# A minibinder against the ribose operon repressor

The binder covers a broad surface of the ribose operon repressor, formed mostly by helices and loops, where hydrophobic patches lie among charged side chains. It is a 67-residue minibinder with two helices and a tail carrying a short strand.

Target: MREPVELRRKRILAVIHARGAVSVSALAAELDVSVVTLRRDVEELSREGKLRRGHGVARPVGDAEPTTPVPAPRAGKRDEGPSADGGAVALVVPERHSYLYETLHGARTALEQAGMRIALHIFPQSAGAERPQVERALQGGARGLLIAPRWRSAAEEEADYGWLAGVTVPTVLMERRPRPGSALHALDSVCSDHWYGTHLAVEHLVALGHRRIVLAARNDSPTARSIRAAFAEIAAARPEVEDWAVVLSSPNAGPDRSAAPDGAAPDLAALLRERGATGAVLHGDEDALMLVQRLAESGVRVPQDCSVVAYDDVVAALGGTPLTAVAPPKADIGRAAAELLLHRLAHPAGATGPVRRTELLPSLEVRGSAQRLHRAE

Starting design: MDDDEFEEALREIEREAWKEFQKLREKNGGSSDDDYELLDAFHDLFSKAFLKVFFGISDDDYEYIFR

Modelled complex:
């Protein structure tokens, strides 16, 4: 039997209390646990207020320096202030967001081809974490920003409008479009056309003869909310679609960061049976792979009993049955955002052209997870 | 790194991280209660490998950068 979680977490706290700030990787090695296990423990203890974490370091709670954290090591930061050395473009993105990795590559490639230096700024998955990273980038002399805010909820999005509108360097939003009339209406943006991507998924199922379809989707980003709205609109408008429903794809995919799921996610197999649905759109590739495994465990075979179209195409090809997937043009989003920024940088002193809002259309990657509906006579 | 090399390396990293996720799932008995917490672990493994390969961020620097 492995060490009880409670005992292991007490050991973590004891080390941190004795030594102060400790890197998560070093602590994992010392305690002879995987980094994955230790990171989970540290995240839970931090959520419970028993320690603080940041940038892979766990530290004790209390008067140990809430306002003057141990300064970041100065390796690679030897510059003496607001000199012209601040020619970098900051890429500001959330941690652990694999969808954006191709986007980062596209943005970096375009910026480097134009002779720009890149500064990567990654923010944690906590509410409001974007602002400190942008402030660090500006303090470091960044001349422009490409940012993909997390915006798990509409409230998080609105909380960022004021301060982000006050940023004084050219800024482009990646995969985010502010609401009309917001303080951010003057920022260029590049997004995937998720209405069109959702149309591709529904059209594929309808063309294969499916008439009763469901969406299982995340609800924890502007993209997820757009896909949900698009599916409902498209399904309601298409006469071929006799019945449709929208459900959450995983217990962790809601807008509330603190919600603890306890059997909250719907049983997709039961839903499919209850509705007589033969087709499903599954938003979030990783969620889709998990859902397909669970369907199989419940006796629902993909594609034989339910045709599936995944959305994102990050890992959709990795399952036992590679999934047909809507593929947003992730690298081209980053490339186009960089091009918009470079255009703004070329006009530093004056009049700017109209605000640009670029939409790039997804494609459909047809694989083995959807098939023609077979009807018995 | 050109686009083809990038895409191939990215897929290999994805594949390796997914294999590690499946191993973790098997060790926990495949409980649905743990699957979504284990997906966070997948994303962390993937993120660490991506930053190391494509941005040259060492394991030690990875821990520092995510403060």
């Amino acid at each position: 039997m492995r060490e009880p979680v409670e005992l292991r977490r007490k050991r973590i706290l004891a080390v941190i209390h004795a030594r102060g700030a400790v890197s998560v990787s070093a602590l994992a090695a010392e305690l002879d646990v995987s980094v994955v296990t230790l990171r989970r423990d540290v995240e839970e203890l931090s959520r419970e207020g028993k320690l603080r974490r940041g940038h892979g370091v766990a530290r004790p709670v209390g008067d140990a320096e809430p306002t003057t954290p141990v300064p970041a090591p100065r390796a690679g930061k030897r510059d003496e202030g607001p000199s012209a050395d601040g020619g970098a473009v900051a890429l500001v993105v959330p941690e652990r967001h694999s969808y954006l990795y191709e986007t980062l590559h596209g943005a970096r490639t375009a910026l480097e081809q134009a002779g720009m230096r890149i500064a990567l700024h990654i923010f944690p998955q906590s509410a409001g974490a974007e602002r400190p990273q942008v402030e660090r980038a500006l303090q470091g002399g960044a001349r422009g920003l490409l940012i993909a805010p997390r915006w798990r909820s509409a409230a998080e999005e609105e909380a960022d409008y004021g301060w982000l509108a006050g940023v004084t360097v050219p800024t482009v939003l990646m995969e985010r479009r502010p609401r009309p009339g917001s303080a951010l209406h003057a920022l260029d943006s590049v997004c995937s056309d998720h209405w069109y991507g959702t149309h591709l998924a529904v059209e594929h199922l309808v063309a294969l003869g499916h008439r009763r379809i469901v969406l299982a989707a995340r609800n924890d980003s502007p993209t997820a909310r757009s896909i949900r709205a698009a599916f409902a609109e498209i399904a309601a408008a298409r006469p071929e679609v006799e019945d449709w429903a929208v459900v959450l794809s995983s217990p962790n995919a809601g807008p509330d960061r603190s919600a603890a799921p306890d059997g909250a996610a719907p049983d997709l197999a039961a839903l499919l049976r209850e509705r007589g649905a033969t087709g499903a759109v599954l938003h979030g590739d990783e969620d889709a792979l998990m859902l397909v495994q669970r369907l199989a465990e419940s006796g629902v075979r993909v594609p034989q009993d339910c045709s599936v179209v995944a959305y994102d195409d990050v890992v959709a090809a990795l399952g036992g049955t590679p999934l047909t997937a809507v593929a947003p043009p992730k690298a081209d989003i980053g490339r186009a955002a960089a091009e918009l920024l470079l255009h703004r940088l070329a006009h530093p002193a004056g009049a700017t052209g109209p605000v640009r809002r670029t939409e790039l259309l997804p494609s459909l990657e047809v694989r083995g997870s959807a098939q023609r509906l077979h009807r018995a006579e | 790194m050109d686009d083809d090399e990038f895409e191939e390396a990215l897929r290999e990293i994805e594949r390796e991280a997914w294999k590690e996720f499946q191993k973790l799932r098997e060790k926990n008995g495949g409980s649905s209660d743990d699957d979504y917490e284990l997906l966070d672990a997948f994303h962390d493994l993937f993120s660490k490998a991506f930053l190391k390969v494509f941005f040259g961020i060492s394991d030690d620097d990875y821990e520092y950068i995510f403060r």

All structures here are predicted, and every verdict on binding is computed from their interfaces, not measured. Each step makes two replacements in the current lead, the best design so far, which is initially the starting design.

## The two helices and the tail

Step 1 is Q22A+S47K. Binder Q22 grazes target Q293, while S47 rests against target R96 and hydrogen-bonds to Y101. Is the variant predicted to bind less or more avidly than the current lead?

Result: Far less avidly. The binder can no longer be placed with confidence. A long, positive lysine may fit poorly beside target R96, but no reliable contacts exist to check this.

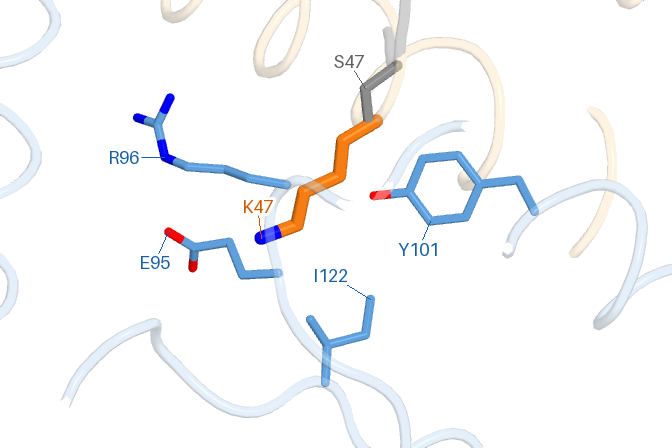
Binder S47K near target E95, R96, Y101 and I122, with the old side chain gray, the new one orange and target residues blue. These views use one predicted model apiece and draw its polar contacts as dashes; the discussion ignores those that don't recur across predictions.

Step 2 is D3S+L51I. Binder D3 hydrogen-bonds to target H105, and L51 leans on target I122. Would the modelled binding be better or worse?

Result: Worse. Both new residues only brush those partners, and the binder moves. Serine's shorter reach and isoleucine's earlier branching could each loosen the fit.

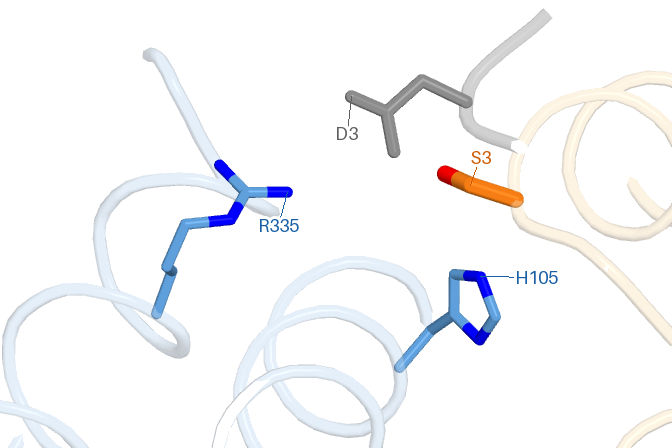
Binder D3S with target H105 and R335.

Step 3 is R25M+F66V. Binder R25 forms a salt bridge with target E297, and F66, in the tail, touches target E95 and I122. Is binding predicted to drop?

Result: No, it stays about level, and the lead is unchanged. M25 meets target M290, while V66 keeps the old partners and adds P124. Hydrophobic contact may offset the lost salt bridge.

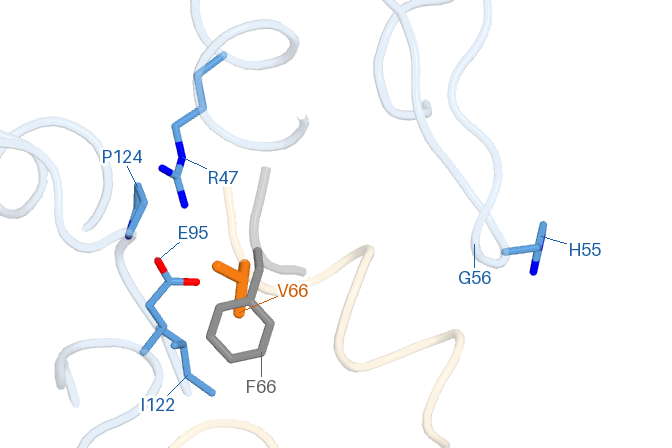
Binder F66V with target R47, H55, G56, E95, I122 and P124.

Step 4 is R25M+F42E. Binder R25 again gives way, along with F42, which lies against target E286 and V315. Would this variant be expected to outcompete the lead?

Result: No, plausibly it would lose. M25 only skims target Q293, and E42 brings a negative charge beside E286. Since R25M was tolerated in step 3, suspicion falls on exchanging a ring for a repelling acid.

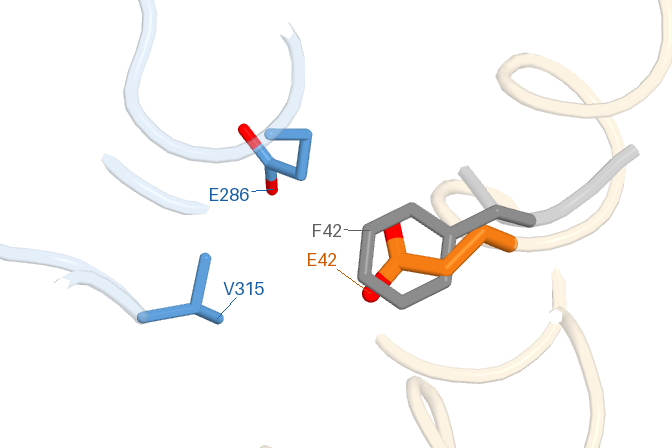
Binder F42E with target E286 and V315.

## The first half of helix 2

Step 5 is E37F+D40E. Binder E37 just reaches target R40, and D40 has no lasting partner. Is predicted binding less or more avid?

Result: More avid, and this becomes the current lead. Neither new side chain holds a consistent contact, so the cause is unclear. The binder resettles, bringing its E14 against target L318 and its F50 against target L104.

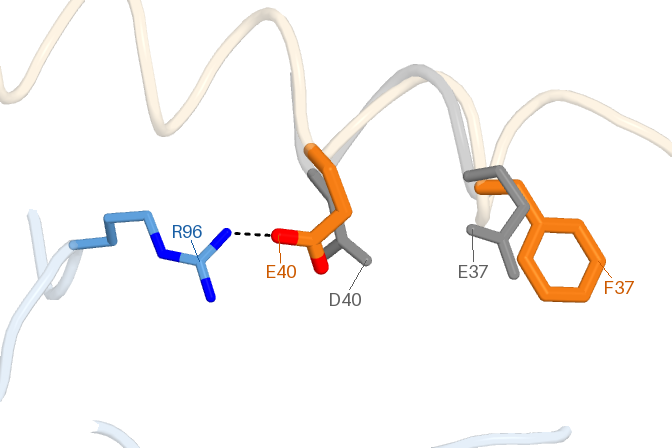
Binder E37F+D40E near target R96, with the old binder laid onto the new pose.

Step 6 is D35L+D59N. Binder D35 touches target M290, while D59, in the tail, has no regular contact. Would the variant be predicted to bind better or worse?

Result: Far worse. L35 still touches target M290 and N59 remains free, so local contacts explain little. Elsewhere, binder L10 leaves target Y101 and binder H43 leaves target R96.

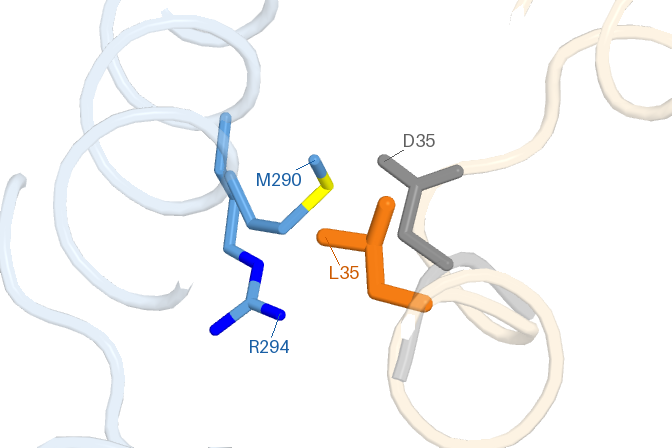
Binder D35L with target M290 and R294, the old binder overlaid on the new pose.

## The helix ends and adjoining loops

Step 7 is N28Y+F55W. Binder N28 has no stable partner in this lead, and F55, at the end of helix 2, contacts target R108 and L120. Does the prediction show binding falling?

Result: No, it rises, and both replacements join the lead. Y28 stays unengaged. W55 keeps the old partners, adds target A58, R59, P60, L91 and I118, and forms a backbone hydrogen bond with R59. The binder's tail also gains a backbone bond, from E63 to target V24. The larger ring plausibly fills a largely hydrophobic pocket, though it is never tested alone.

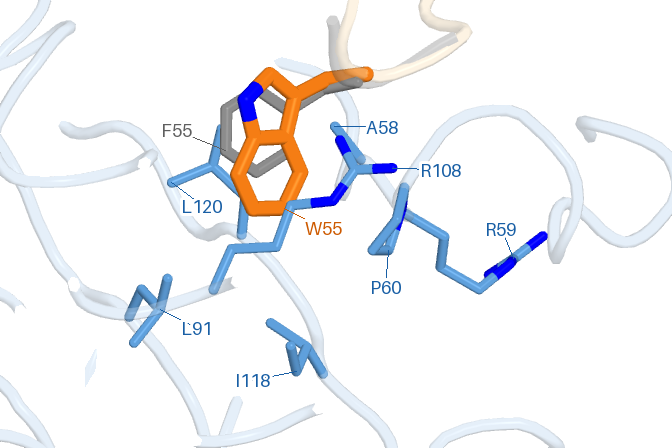
Binder F55W among target A58, R59, P60, L91, R108, I118 and L120, the old binder overlaid on the new pose.

Step 8 is D33L+I57V. Binder D33 is free of the target, and I57 touches target G56. Would the variant outcompete the current lead in the model?

Result: Plausibly not; they look evenly matched, and the lead stays. L33 finds target P261 while the shorter V57 loses G56, perhaps an even trade.

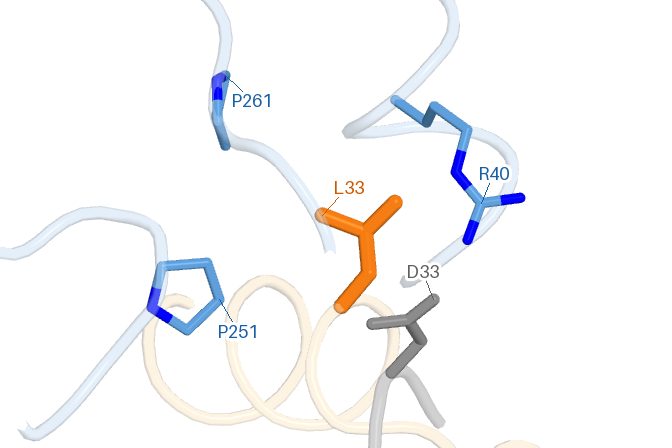
Binder D33L with target R40, P251 and P261.

## The face around target Y101 and the tail strand

Step 9 is E7K+F50Y. Binder E7 sits near the similarly charged target E102, and F50 lies against target Y101 and L104. Should we expect less or more avid binding?

Result: About equally avid, so neither replacement is kept. Y50 preserves the ring's contacts. K7 forms a salt bridge with target E102, but binder R11 loses its own bridge to that residue, which may cancel the benefit.

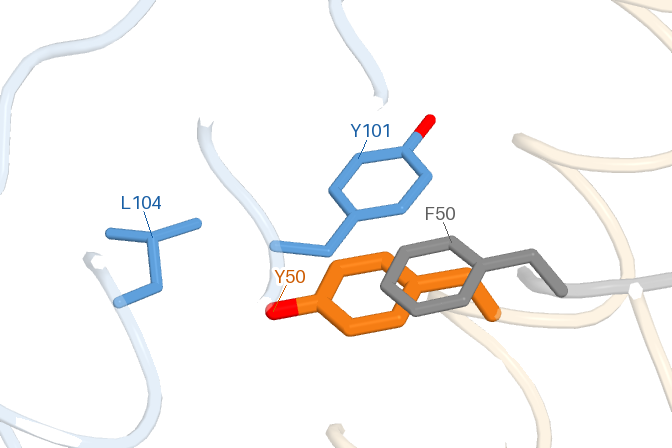
Binder F50Y with target Y101 and L104.

Step 10 is F6K+F66M. Binder F6 rests on target E102 and H105. In this lead, F66 lies among target A21, R52, R53, A72 and P73, with a backbone bond to R52. Is computed binding better or worse?

Result: Far worse. K6 loses touch with the target, and M66 moves to E95, I122 and P124. Either lost ring could matter. Valine was tolerated at 66 in step 3, but before the tail occupied its present site.

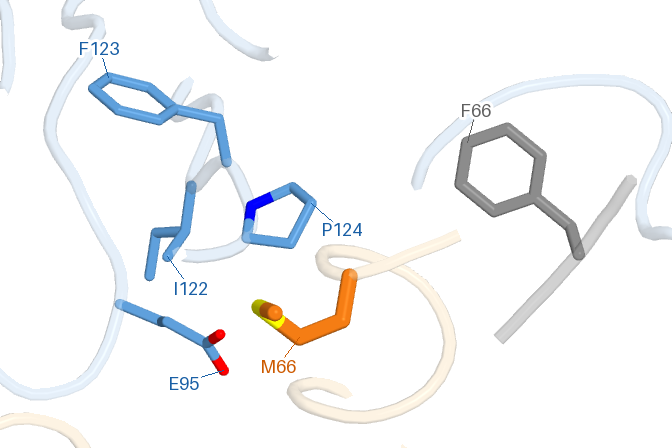
Binder F66M with target E95, I122, F123 and P124, the old binder overlaid on the new pose.

Step 11 is D3I+F54M. Binder D3 now pairs with target R335 as well as H105, and the backbone of F54 hydrogen-bonds to target V61 and R108. Is a drop in binding predicted?

Result: Yes, a large one. I3 only grazes target H105 and A331, and M54 keeps the R108 bond but loses V61. That bond also disappears in step 8 without harm, so the missing aspartate or ring seems the likelier cause.

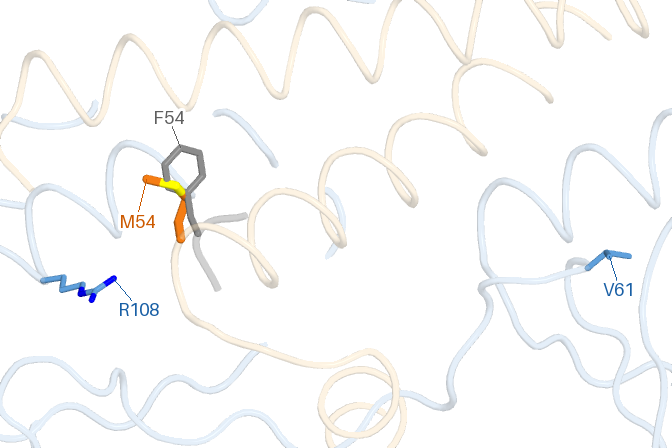
Binder F54M with target V61 and R108.

Step 12 is D3R+I65T. Binder D3 has those same partners, while I65 nestles among target I16, V22, V42 and L51 and bonds to the backbone of V22. Is the variant predicted to outcompete the lead?

Result: No, it would likely lose. The binder adopts a different pose. R3 bridges to target D332 but sits near the positive R335, and T65 disengages. The smaller, polar threonine probably suits the hydrophobic cluster poorly, though the charge reversal may contribute.

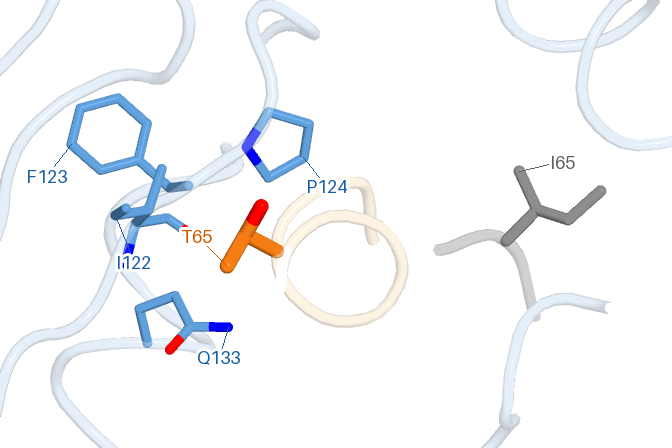
Binder I65T with target I122, F123, P124 and Q133, the old binder overlaid on the new pose.

## Along helix 1

Step 13 is E14I+H43M. Binder E14 lies against target V315 and L318, and H43 against target R96 and E286. Does the model suggest less or more avid binding?

Result: Less avid. I14 keeps both partners, while M43 exchanges target R96 for S98. Binder R11 loses its bonds to target E102 and the V314 backbone, so the cost may lie in a displaced helix 1.

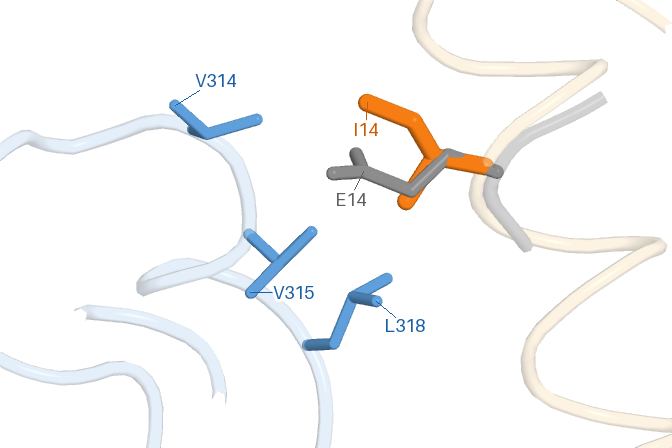
Binder E14I with target V314, V315 and L318.

Step 14 is L10T+R25H. Binder L10 contacts target Y101, while R25 touches target Q293 and bridges to E297. Would predicted binding be better or worse?

Result: Far worse. T10 meets target E102 instead, and H25 turns to M290. Because step 3 tolerated losing the E297 bridge, the lost leucine is the stronger suspect, although the lead has since changed.

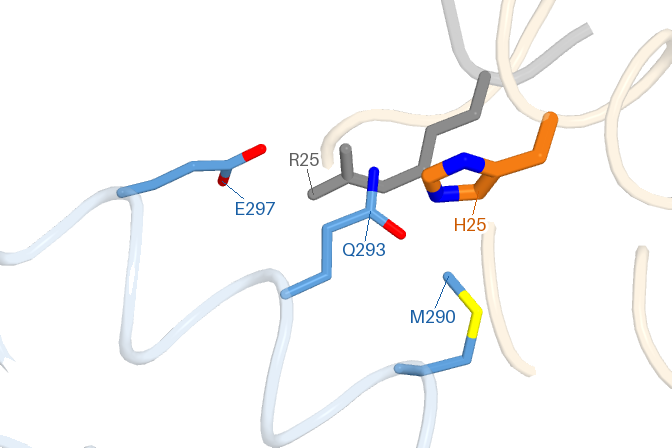
Binder R25H with target M290, Q293 and E297.

Step 15 is F6L+E14I. Binder F6 spans target E102 and H105, and E14 touches target V315 and L318. Is binding expected to drop?

Result: Yes, sharply. L6 retains only target H105 and I14 only V315, while binder L10 again leaves target Y101. Both tested substitutes for F6 accompany large losses, suggesting that its ring helps seat the helix, but E14I may share the blame.

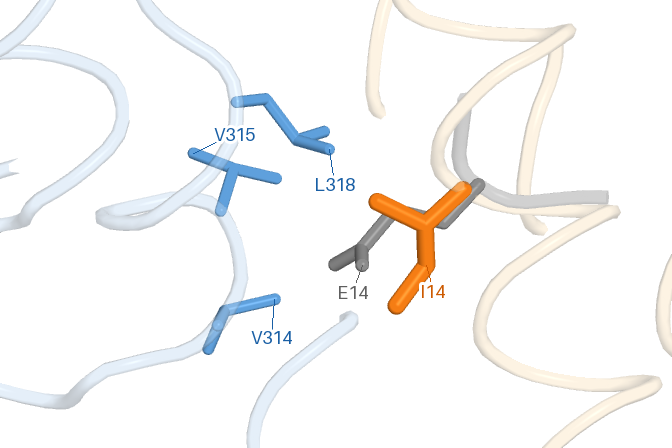
Binder E14I with target V314, V315 and L318, the old binder overlaid on the new pose.

## What this target wants

The best design is that of step 7, carrying N28Y+E37F+D40E+F55W. Its interface is confidently modelled, and it is predicted to bind far better than the start.

Final design: MDDDEFEEALREIEREAWKEFQKLREKYGGSSDDDYFLLEAFHDLFSKAFLKVFWGISDDDYEYIFR

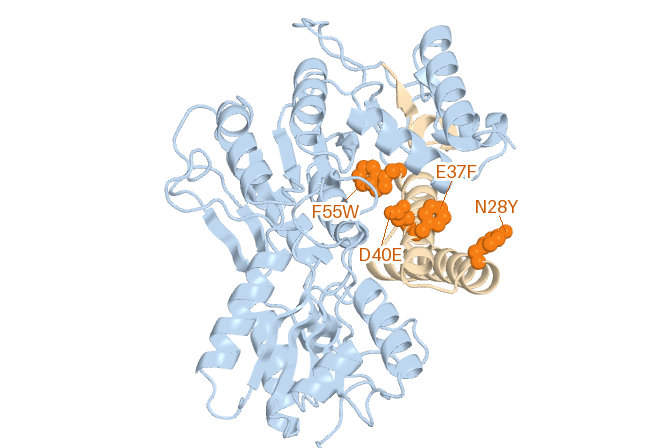
The whole final complex, target pale blue and binder pale orange, with side chains that differ from the start as orange spheres.

Because the replacements come in pairs, preferences at single positions remain inferences. The predictions favor large hydrophobic anchors on the binder: tryptophan at 55 by target L91, I118 and L120, isoleucine at 65 by target V22 and V42, and phenylalanine at 42 by target V315. Around target Y101 and H105, they favor aspartate at binder position 3, phenylalanine at 6, leucine at 10, a small serine at 47 and either phenylalanine or tyrosine at 50. They also favor keeping binder E14, F54 and the F37 and E40 pair, for less clear reasons.

The predictions argue against shrinking the anchors, placing an acid beside target E286 or a lysine beside target R96, and disturbing the seating of helix 1. A new salt bridge or an extra contact at the edge need not improve predicted binding when another is lost in exchange.